# Side-chain replacements in a nanobody against UPF0102 protein A3843_09205

The target is UPF0102 protein A3843_09205, from Hyphomicrobiales: MVSITPKTSRATTGRRESRQKAERRGLRAETLACWLLRLKGYRILTRRFKTRQGEIDIVAQRGARLAFVEVKARQTPRAALEALTPRTQRRIENAARQWTSRAQPTADLTYCFDAILVCPWCWPCHVTNAFAPQAHW

The starting binder is a nanobody (VHH) of 119 residues: QVQLVESGGGMVQPGGSLRLSCAASGFTFDDHSMSWVRRAPGKGPEWVSYISLLGFIKLYADSVKGRFTISRDNAKNTLYLQMNSLKPEDTALYYCARYHLGDGGKTYWGQGTQVTVSS

Structure prediction before any mutation:
């Protein structure tokens, strides 16, 4: 008697394992990013802030600088930079508005969108003001 | 096609104020962050200010911080620069610029509006 394994069972198991690997990669990258920020003198205020319209991986502060940080873990720095799309920026901006309305920080802070790029066999790269053109001029 | 038209420049005494406008057309304005860039006589381009898609993040060069205010009205497809406490070193041709990481490095410029600050 030959038992036939359903195709959907194999495909579902593969998709779940791939999603679980991506989640573990993201958690390790975010943990590494938090350590990098702490070493640079930042205080971590919030991690994984999520709303219906967007999300922020890390909210951190150093002095008057309040950074809304996106962590991108990719195989290369170029692939990580390319993942910083206008859609990603819009989602971060929507979530930052909600975070600010709830936390009500002082008015003397400078808000910044930062990225931390995490790639295999590379030191993590903290890109300040990652969406501003002055870094690419 | 992408069009950026700057206006509002002119001649003003030191300590004066001007408000620049940039009318945008030919693209979805609120899908793009925007910048002001200036070119002083005999100098290369200098970034002045940046504003995010929805106006939540605003950045300024140190030379203008506290004096200039960038804003946008996405309903009118218009970018603004309020310039207060103007100094002679602010004399330049001011450009509205659209730049995006995913545009292959292309920067779209307007034709510029002249700001002259002199006694």

Residues are numbered sequentially along each chain, not by an antibody scheme. The structures and binding outcomes here are all computed predictions, with no experimental measurements behind them.

The site on the target combines a helical face (Pro86, Gln89, Arg90, Glu93, Ala96, Arg97, Thr100), strand residues (Phe68, Tyr111, Cys112, Phe113) and a loop running from Asn129 to Trp137. In the starting binder, CDR1 meets target Arg90, CDR2 reaches all three regions, and CDR3 and the framework lie mainly against the loop. Each mutant is compared with its parent, the best design up to that point.

## Mutant 1: Leu53→Asn

If Leu53→Asn is introduced into the binder, binding is predicted to weaken greatly. In the parent, this CDR2 leucine rests against target Gln89 and Arg90, while its backbone hydrogen-bonds to target Glu93.

The mutant cannot be placed reliably on the target, so its contacts are unknown. Asparagine is close to leucine in size but polar, which suggests that nonpolar contact with the helix matters. Leu53 stays.

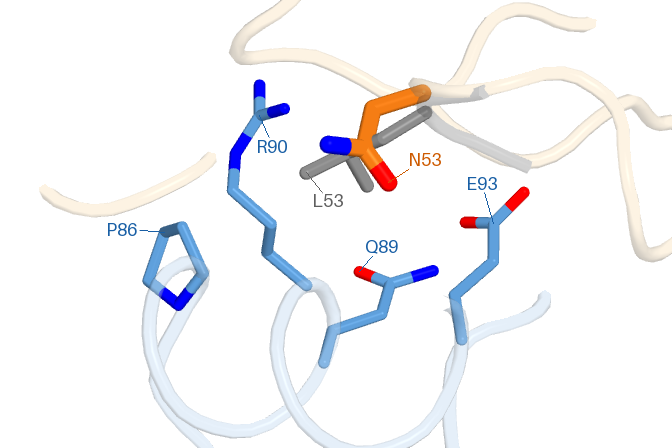
Leu53→Asn is overlaid on the parent's pose, with the old side chain gray, the new one orange, and target Pro86, Gln89, Arg90 and Glu93 blue. The close-ups each come from a single predicted structure, whose polar contacts are dashed; the text counts only contacts that most of the models share.

## Mutant 2: Thr107→Tyr

The Thr107→Tyr mutant is expected to bind on par with the parent. Threonine at this CDR3 position only grazes target Trp137, whereas tyrosine lies against both Pro133 and Trp137.

Elsewhere, binder Tyr50 loses contact with target Phe131, and binder His100 with target Pro86. These losses may offset the gain, and the replacement is not kept.

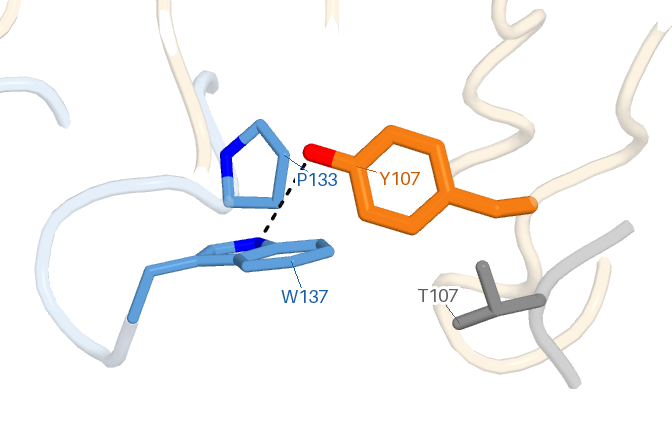
Thr107→Tyr is shown with target Pro133 and Trp137.

## Mutant 3: Tyr50→Val

The short version for Tyr50→Val: likely no change in predicted binding. This CDR2 tyrosine hydrogen-bonds to target Gln89 and covers target Phe131, Ala132 and Pro133. Valine reaches only Ala132.

The surroundings adjust, perhaps enough to compensate. Binder Ser33 gains a hydrogen bond to the backbone of target Phe131, and binder Leu53 trades target Arg90 for Pro86, although binder Trp109 loses target Trp137. The parent is unchanged.

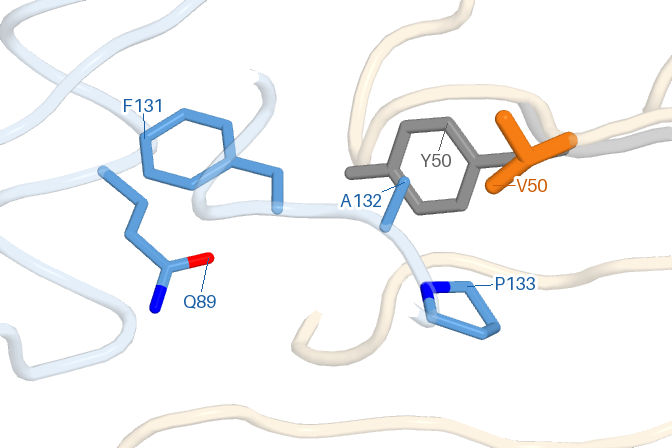
Tyr50→Val is shown with target Gln89, Phe131, Ala132 and Pro133.

## Mutant 4: Ile57→Val

In terms of predicted binding, Ile57→Val is an improvement over the parent. Either side chain at this CDR2 position sits against the target strand at Tyr111, Cys112 and Phe113, so the contacts do not explain the gain.

Valine keeps isoleucine's β-branch with one carbon fewer and may fit the strand more comfortably. Val57 is carried forward.

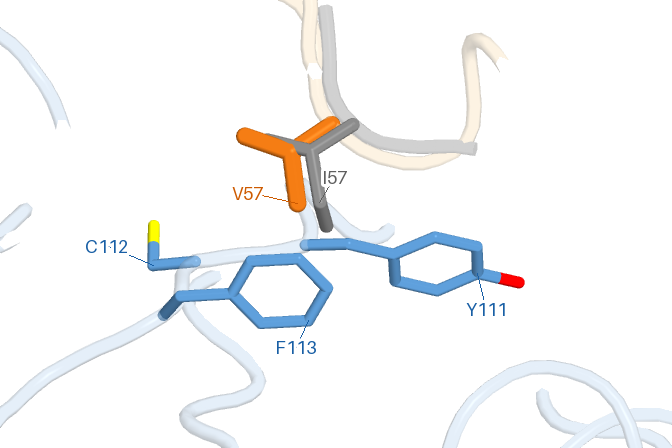
Ile57→Val is shown with target Tyr111, Cys112 and Phe113.

## Mutant 5: Thr107→Tyr

If Thr107→Tyr is introduced into the new parent, binding is expected to stay about the same. Here the threonine has no consistent partner, and tyrosine again reaches target Pro133 and Trp137.

Once more, CDR3 gives up other contacts: binder His100 leaves target Thr85, and binder Leu101 leaves target His136. A local gain has to be weighed against the whole loop. Thr107 stays.

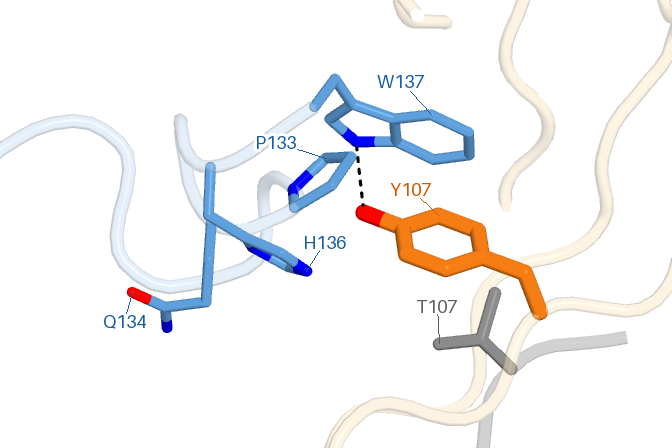
Thr107→Tyr is shown with target Pro133, Gln134, His136 and Trp137.

## Mutant 6: Asp30→Trp

The Asp30→Trp mutant is predicted to bind far more weakly than the parent. This CDR1 aspartate holds target Arg90 through a backbone hydrogen bond and a salt bridge. Tryptophan loses both and simply leans on the arginine.

The disturbance spreads. Binder Trp47 and Val57 lose target Gln134 and Cys112, respectively, and binder Tyr50 loses its hydrogen bond to target Gln89. New contacts from binder Leu53 and Leu54 to target Pro86 and Arg97 apparently cannot compensate. Asp30 stays.

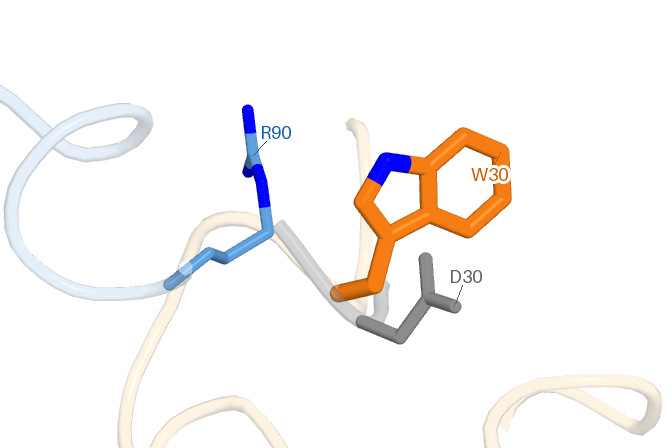
Asp30→Trp is shown with target Arg90.

## Mutant 7: Tyr99→Arg

For Tyr99→Arg, the prediction in brief is no real change in binding. The CDR3 tyrosine contacts target Pro133, while arginine lies against target Trp137, which binder Ala97 now also touches. Binder His100 and Leu101 lose target Thr85 and His136.

Arginine's flat guanidinium group often pairs well with aromatic rings, so this may be an even exchange. The parent stands.

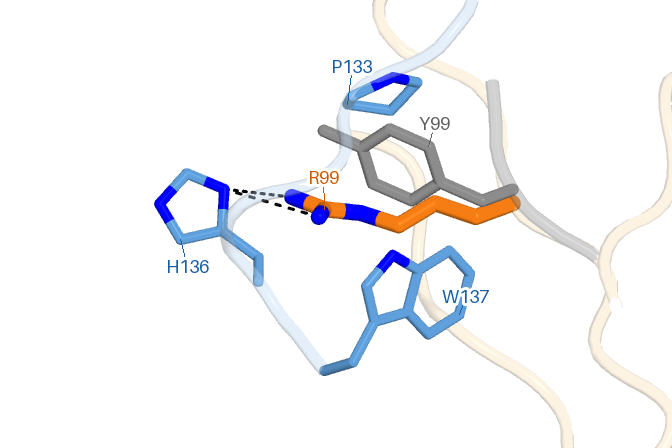
Tyr99→Arg is shown with target Pro133, His136 and Trp137.

## Mutant 8: Tyr50→Trp

In modelled binding, Tyr50→Trp is a step forward from the parent. Tryptophan keeps the contacts with target Phe131, Ala132 and Pro133 but gives up the hydrogen bond to target Gln89. Binder Trp47 and His100 also lose target Gln134 and Thr85.

The larger ring may cover this nonpolar stretch of loop more fully. Size alone is not the rule, since valine matches tyrosine in an earlier parent, but both results suggest that the hydrogen bond is dispensable. Trp50 is carried forward with Val57.

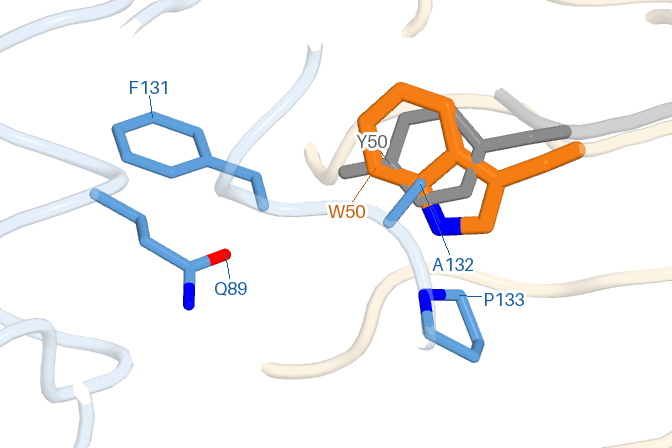
Tyr50→Trp is shown with target Gln89, Phe131, Ala132 and Pro133.

## Mutant 9: Leu53→Asp

If the binder takes Leu53→Asp, predicted binding falls sharply. The parent's leucine touches target Arg90 and bonds through its backbone to target Glu93. No trustworthy model of the mutant complex emerges.

Aspartate might seem a natural partner for that arginine, but it would also bring negative charge near the glutamate. As with asparagine, loss of nonpolar surface is a plausible cause. Leu53 stays.

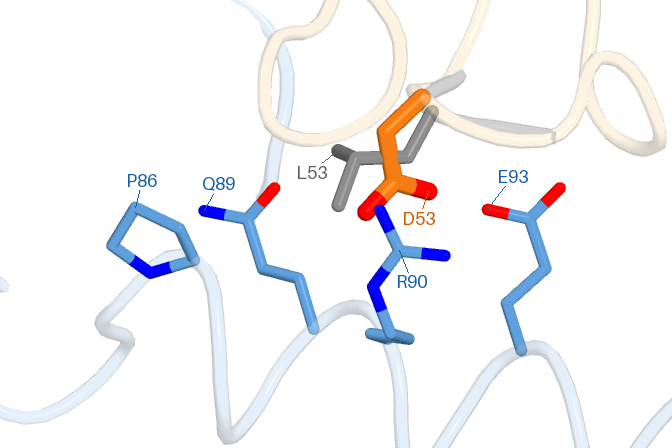
Leu53→Asp is overlaid on the parent's pose, with target Pro86, Gln89, Arg90 and Glu93.

## Mutant 10: Val57→Met

The Val57→Met mutant is expected to bind more weakly than the parent. Valine now contacts target Tyr111 and Phe113. Methionine adds target Cys112, and binder Asp31 gains target Pro86.

These added contacts do not account for the decline. A long, flexible side chain may fit poorly here, consistent with valine's advantage over isoleucine. Val57 stays.

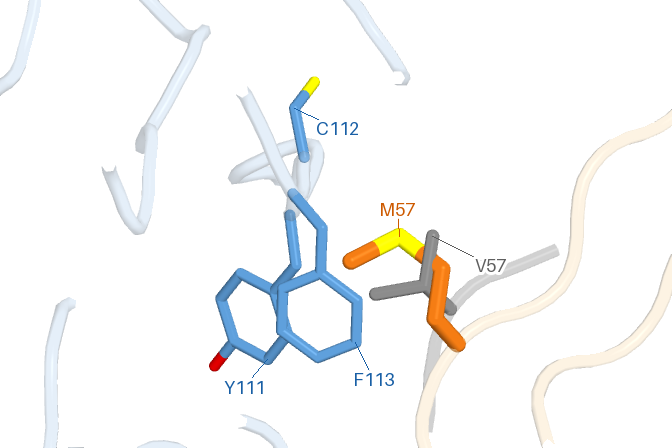
Val57→Met is shown with target Tyr111, Cys112 and Phe113.

## Mutant 11: Asp31→Glu

The short version for Asp31→Glu: predicted binding is about the same. This CDR1 aspartate forms a salt bridge with target Arg90, whereas the longer glutamate only brushes target Pro86 and Arg90.

The bridge may contribute little, or a nearby negative charge may be enough. The replacement is not kept.

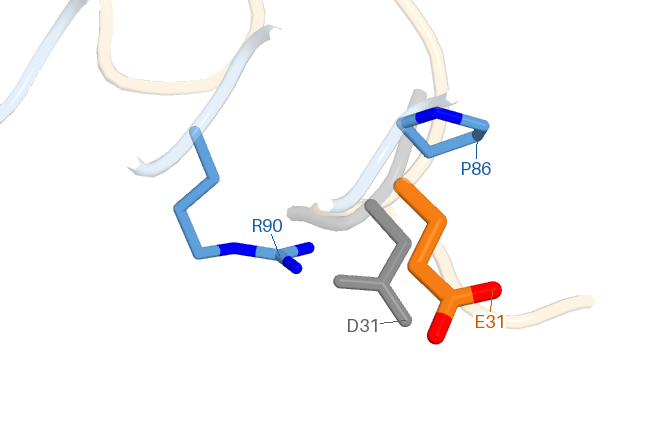
Asp31→Glu is shown with target Pro86 and Arg90.

## Mutant 12: Asp30→Gly

In terms of computed binding, Asp30→Gly is neither a gain nor a loss. Glycine loses the salt bridge to target Arg90 but keeps the backbone hydrogen bond, and binder Leu101 gains contact with target Leu84.

Tryptophan at this position loses both bonds, so its penalty probably comes from bulk or a displaced backbone more than from the missing charge. The parent keeps Asp30.

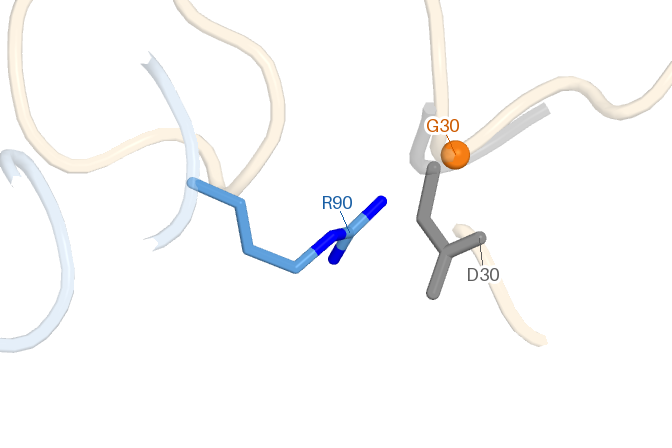
Asp30→Gly is shown with target Arg90.

## Mutant 13: Leu54→Ile

If Leu54→Ile is introduced, binding is predicted to weaken. Both residues rest against target Glu93 and hydrogen-bond to it through the backbone, so the contacts offer no explanation.

Isoleucine branches closer to the main chain and might strain this part of CDR2. Leu54 stays.

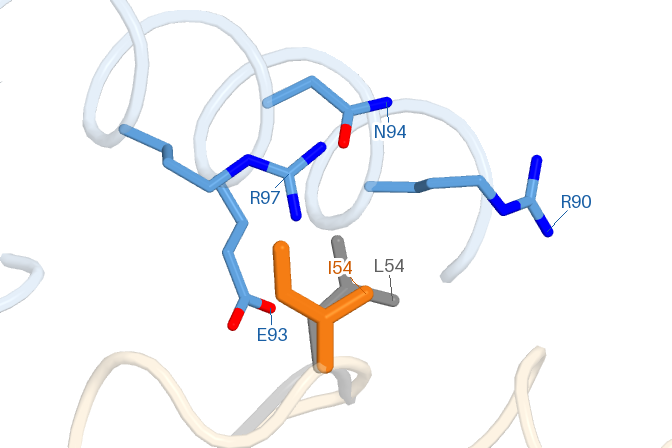
Leu54→Ile is shown with target Arg90, Glu93, Asn94 and Arg97.

## Mutant 14: Ser33→Glu

The Ser33→Glu mutant is expected to bind much more weakly than the parent. This CDR1 serine makes only glancing contact with target Phe131, and glutamate does little more with target Gln89 and Phe131. Meanwhile, binder Phe56 loses target Phe68.

A larger, charged group without a partner may be costly to bury at the interface. Ser33 stays.

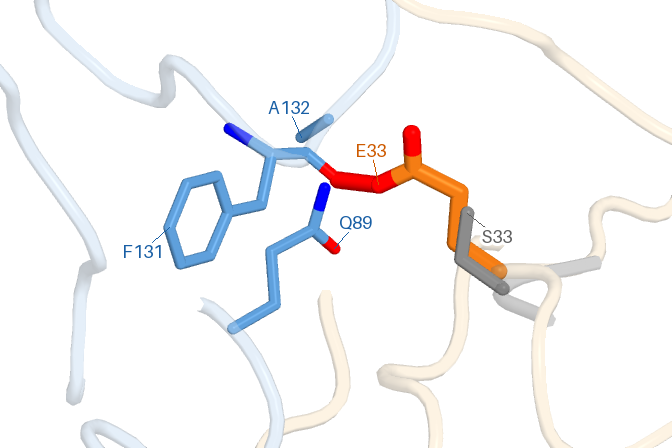
Ser33→Glu is shown with target Gln89, Phe131 and Ala132.

## Mutant 15: Leu53→Trp

For Leu53→Trp, the prediction in short is much worse binding. Leucine supplies contact with target Arg90 and a backbone bond to target Glu93, while the mutant's placement is too uncertain to assign contacts.

Tryptophan is largely nonpolar but much bulkier. Taken with asparagine and aspartate, it suggests that both size and hydrophobicity matter here. Leu53 stays.

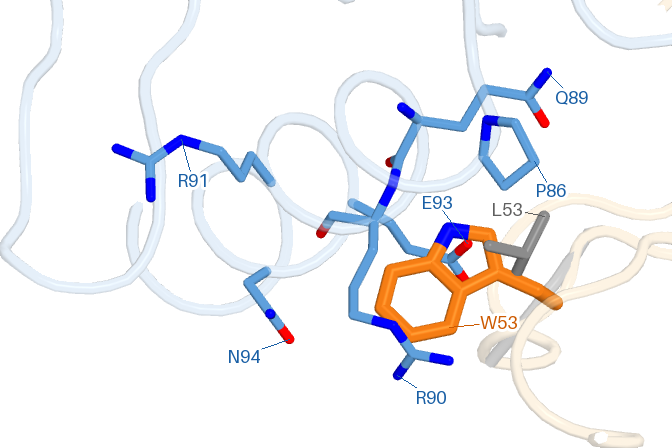
Leu53→Trp is overlaid on the parent's pose, with target Pro86, Gln89, Arg90, Arg91, Glu93 and Asn94.

## Mutant 16: Gly102→Asn

In predicted binding, Gly102→Asn is level with the parent. The CDR3 glycine has no lasting contact with the target. Asparagine skims target Leu81, Glu82, Leu84, Thr85 and Pro86, and binder Asp31 gains target Pro86.

Such light contacts apparently add little, and the replacement is not kept.

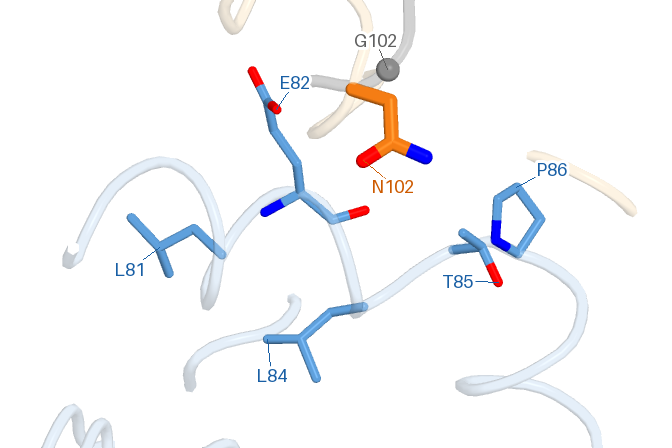
Gly102→Asn is shown with target Leu81, Glu82, Leu84, Thr85 and Pro86.

## Mutant 17: His100→Asp

If His100→Asp is introduced into the binder, binding is predicted to improve. The CDR3 histidine lies against target Pro86, whereas aspartate makes no persistent contact with the target.

The gains appear elsewhere in CDR3: binder Tyr99 reaches target Ala132, binder Leu101 reaches target Leu84, and binder Thr107 reaches target Trp137. The benefit may therefore be indirect, with the loop settling into a better position. Asp100 is carried forward.

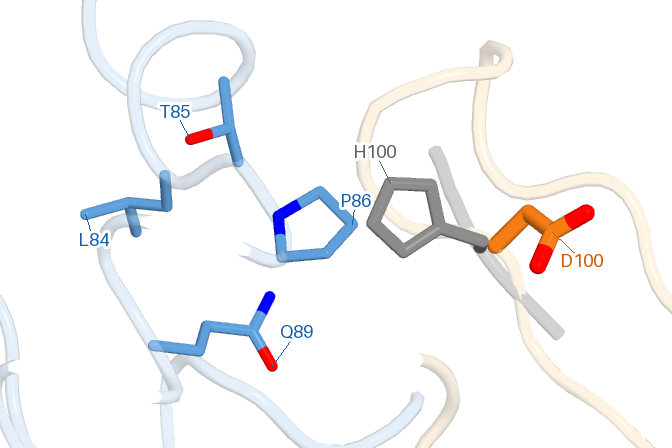
His100→Asp is shown with target Leu84, Thr85, Pro86 and Gln89.

## The resulting design

The best design combines Tyr50→Trp, Ile57→Val and His100→Asp. It is predicted to bind far better than the starting nanobody, and its interface is modelled with confidence.

Its sequence is: QVQLVESGGGMVQPGGSLRLSCAASGFTFDDHSMSWVRRAPGKGPEWVSWISLLGFVKLYADSVKGRFTISRDNAKNTLYLQMNSLKPEDTALYYCARYDLGDGGKTYWGQGTQVTVSS

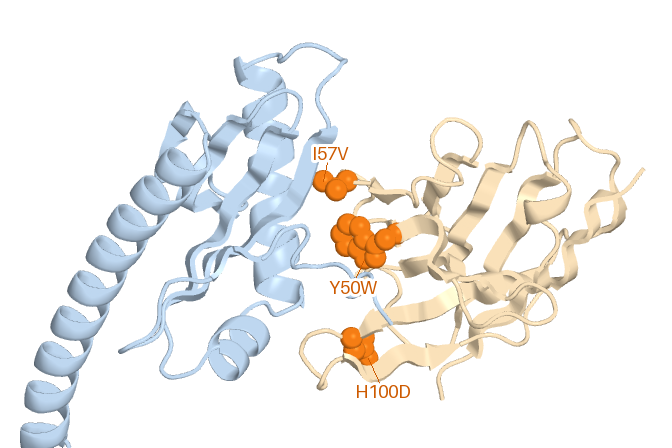
The whole complex is shown with the target pale blue, the binder pale orange, and the side chains that differ from the start as orange spheres.

## What this target wants from a binder

The predictions favor an interface centered on CDR2. The side chain of binder Ser52 and the backbone of binder residues 53 to 56 hydrogen-bond to target Glu93. Binder Phe56, which is never varied, spans the target's helix and strand residues Phe68 and Tyr111. Around this core, the preferred binder side chains are leucine at 53 and 54, compact valine at 57 against the strand, and broad tryptophan at 50 over target Phe131 to Pro133.

In CDR1, binder Asp30 and Asp31 engage target Arg90, although either salt bridge appears expendable. In CDR3, aspartate is favored over histidine at 100, with neighboring residues contacting target Leu84, Ala132, Pro133 and Trp137. The replacements tried at binder positions 99, 102 and 107 make little difference.

The predictions argue most strongly against polar or very bulky residues at binder position 53, tryptophan at 30 and glutamate at 33, and also disfavor isoleucine at 54 and methionine at 57.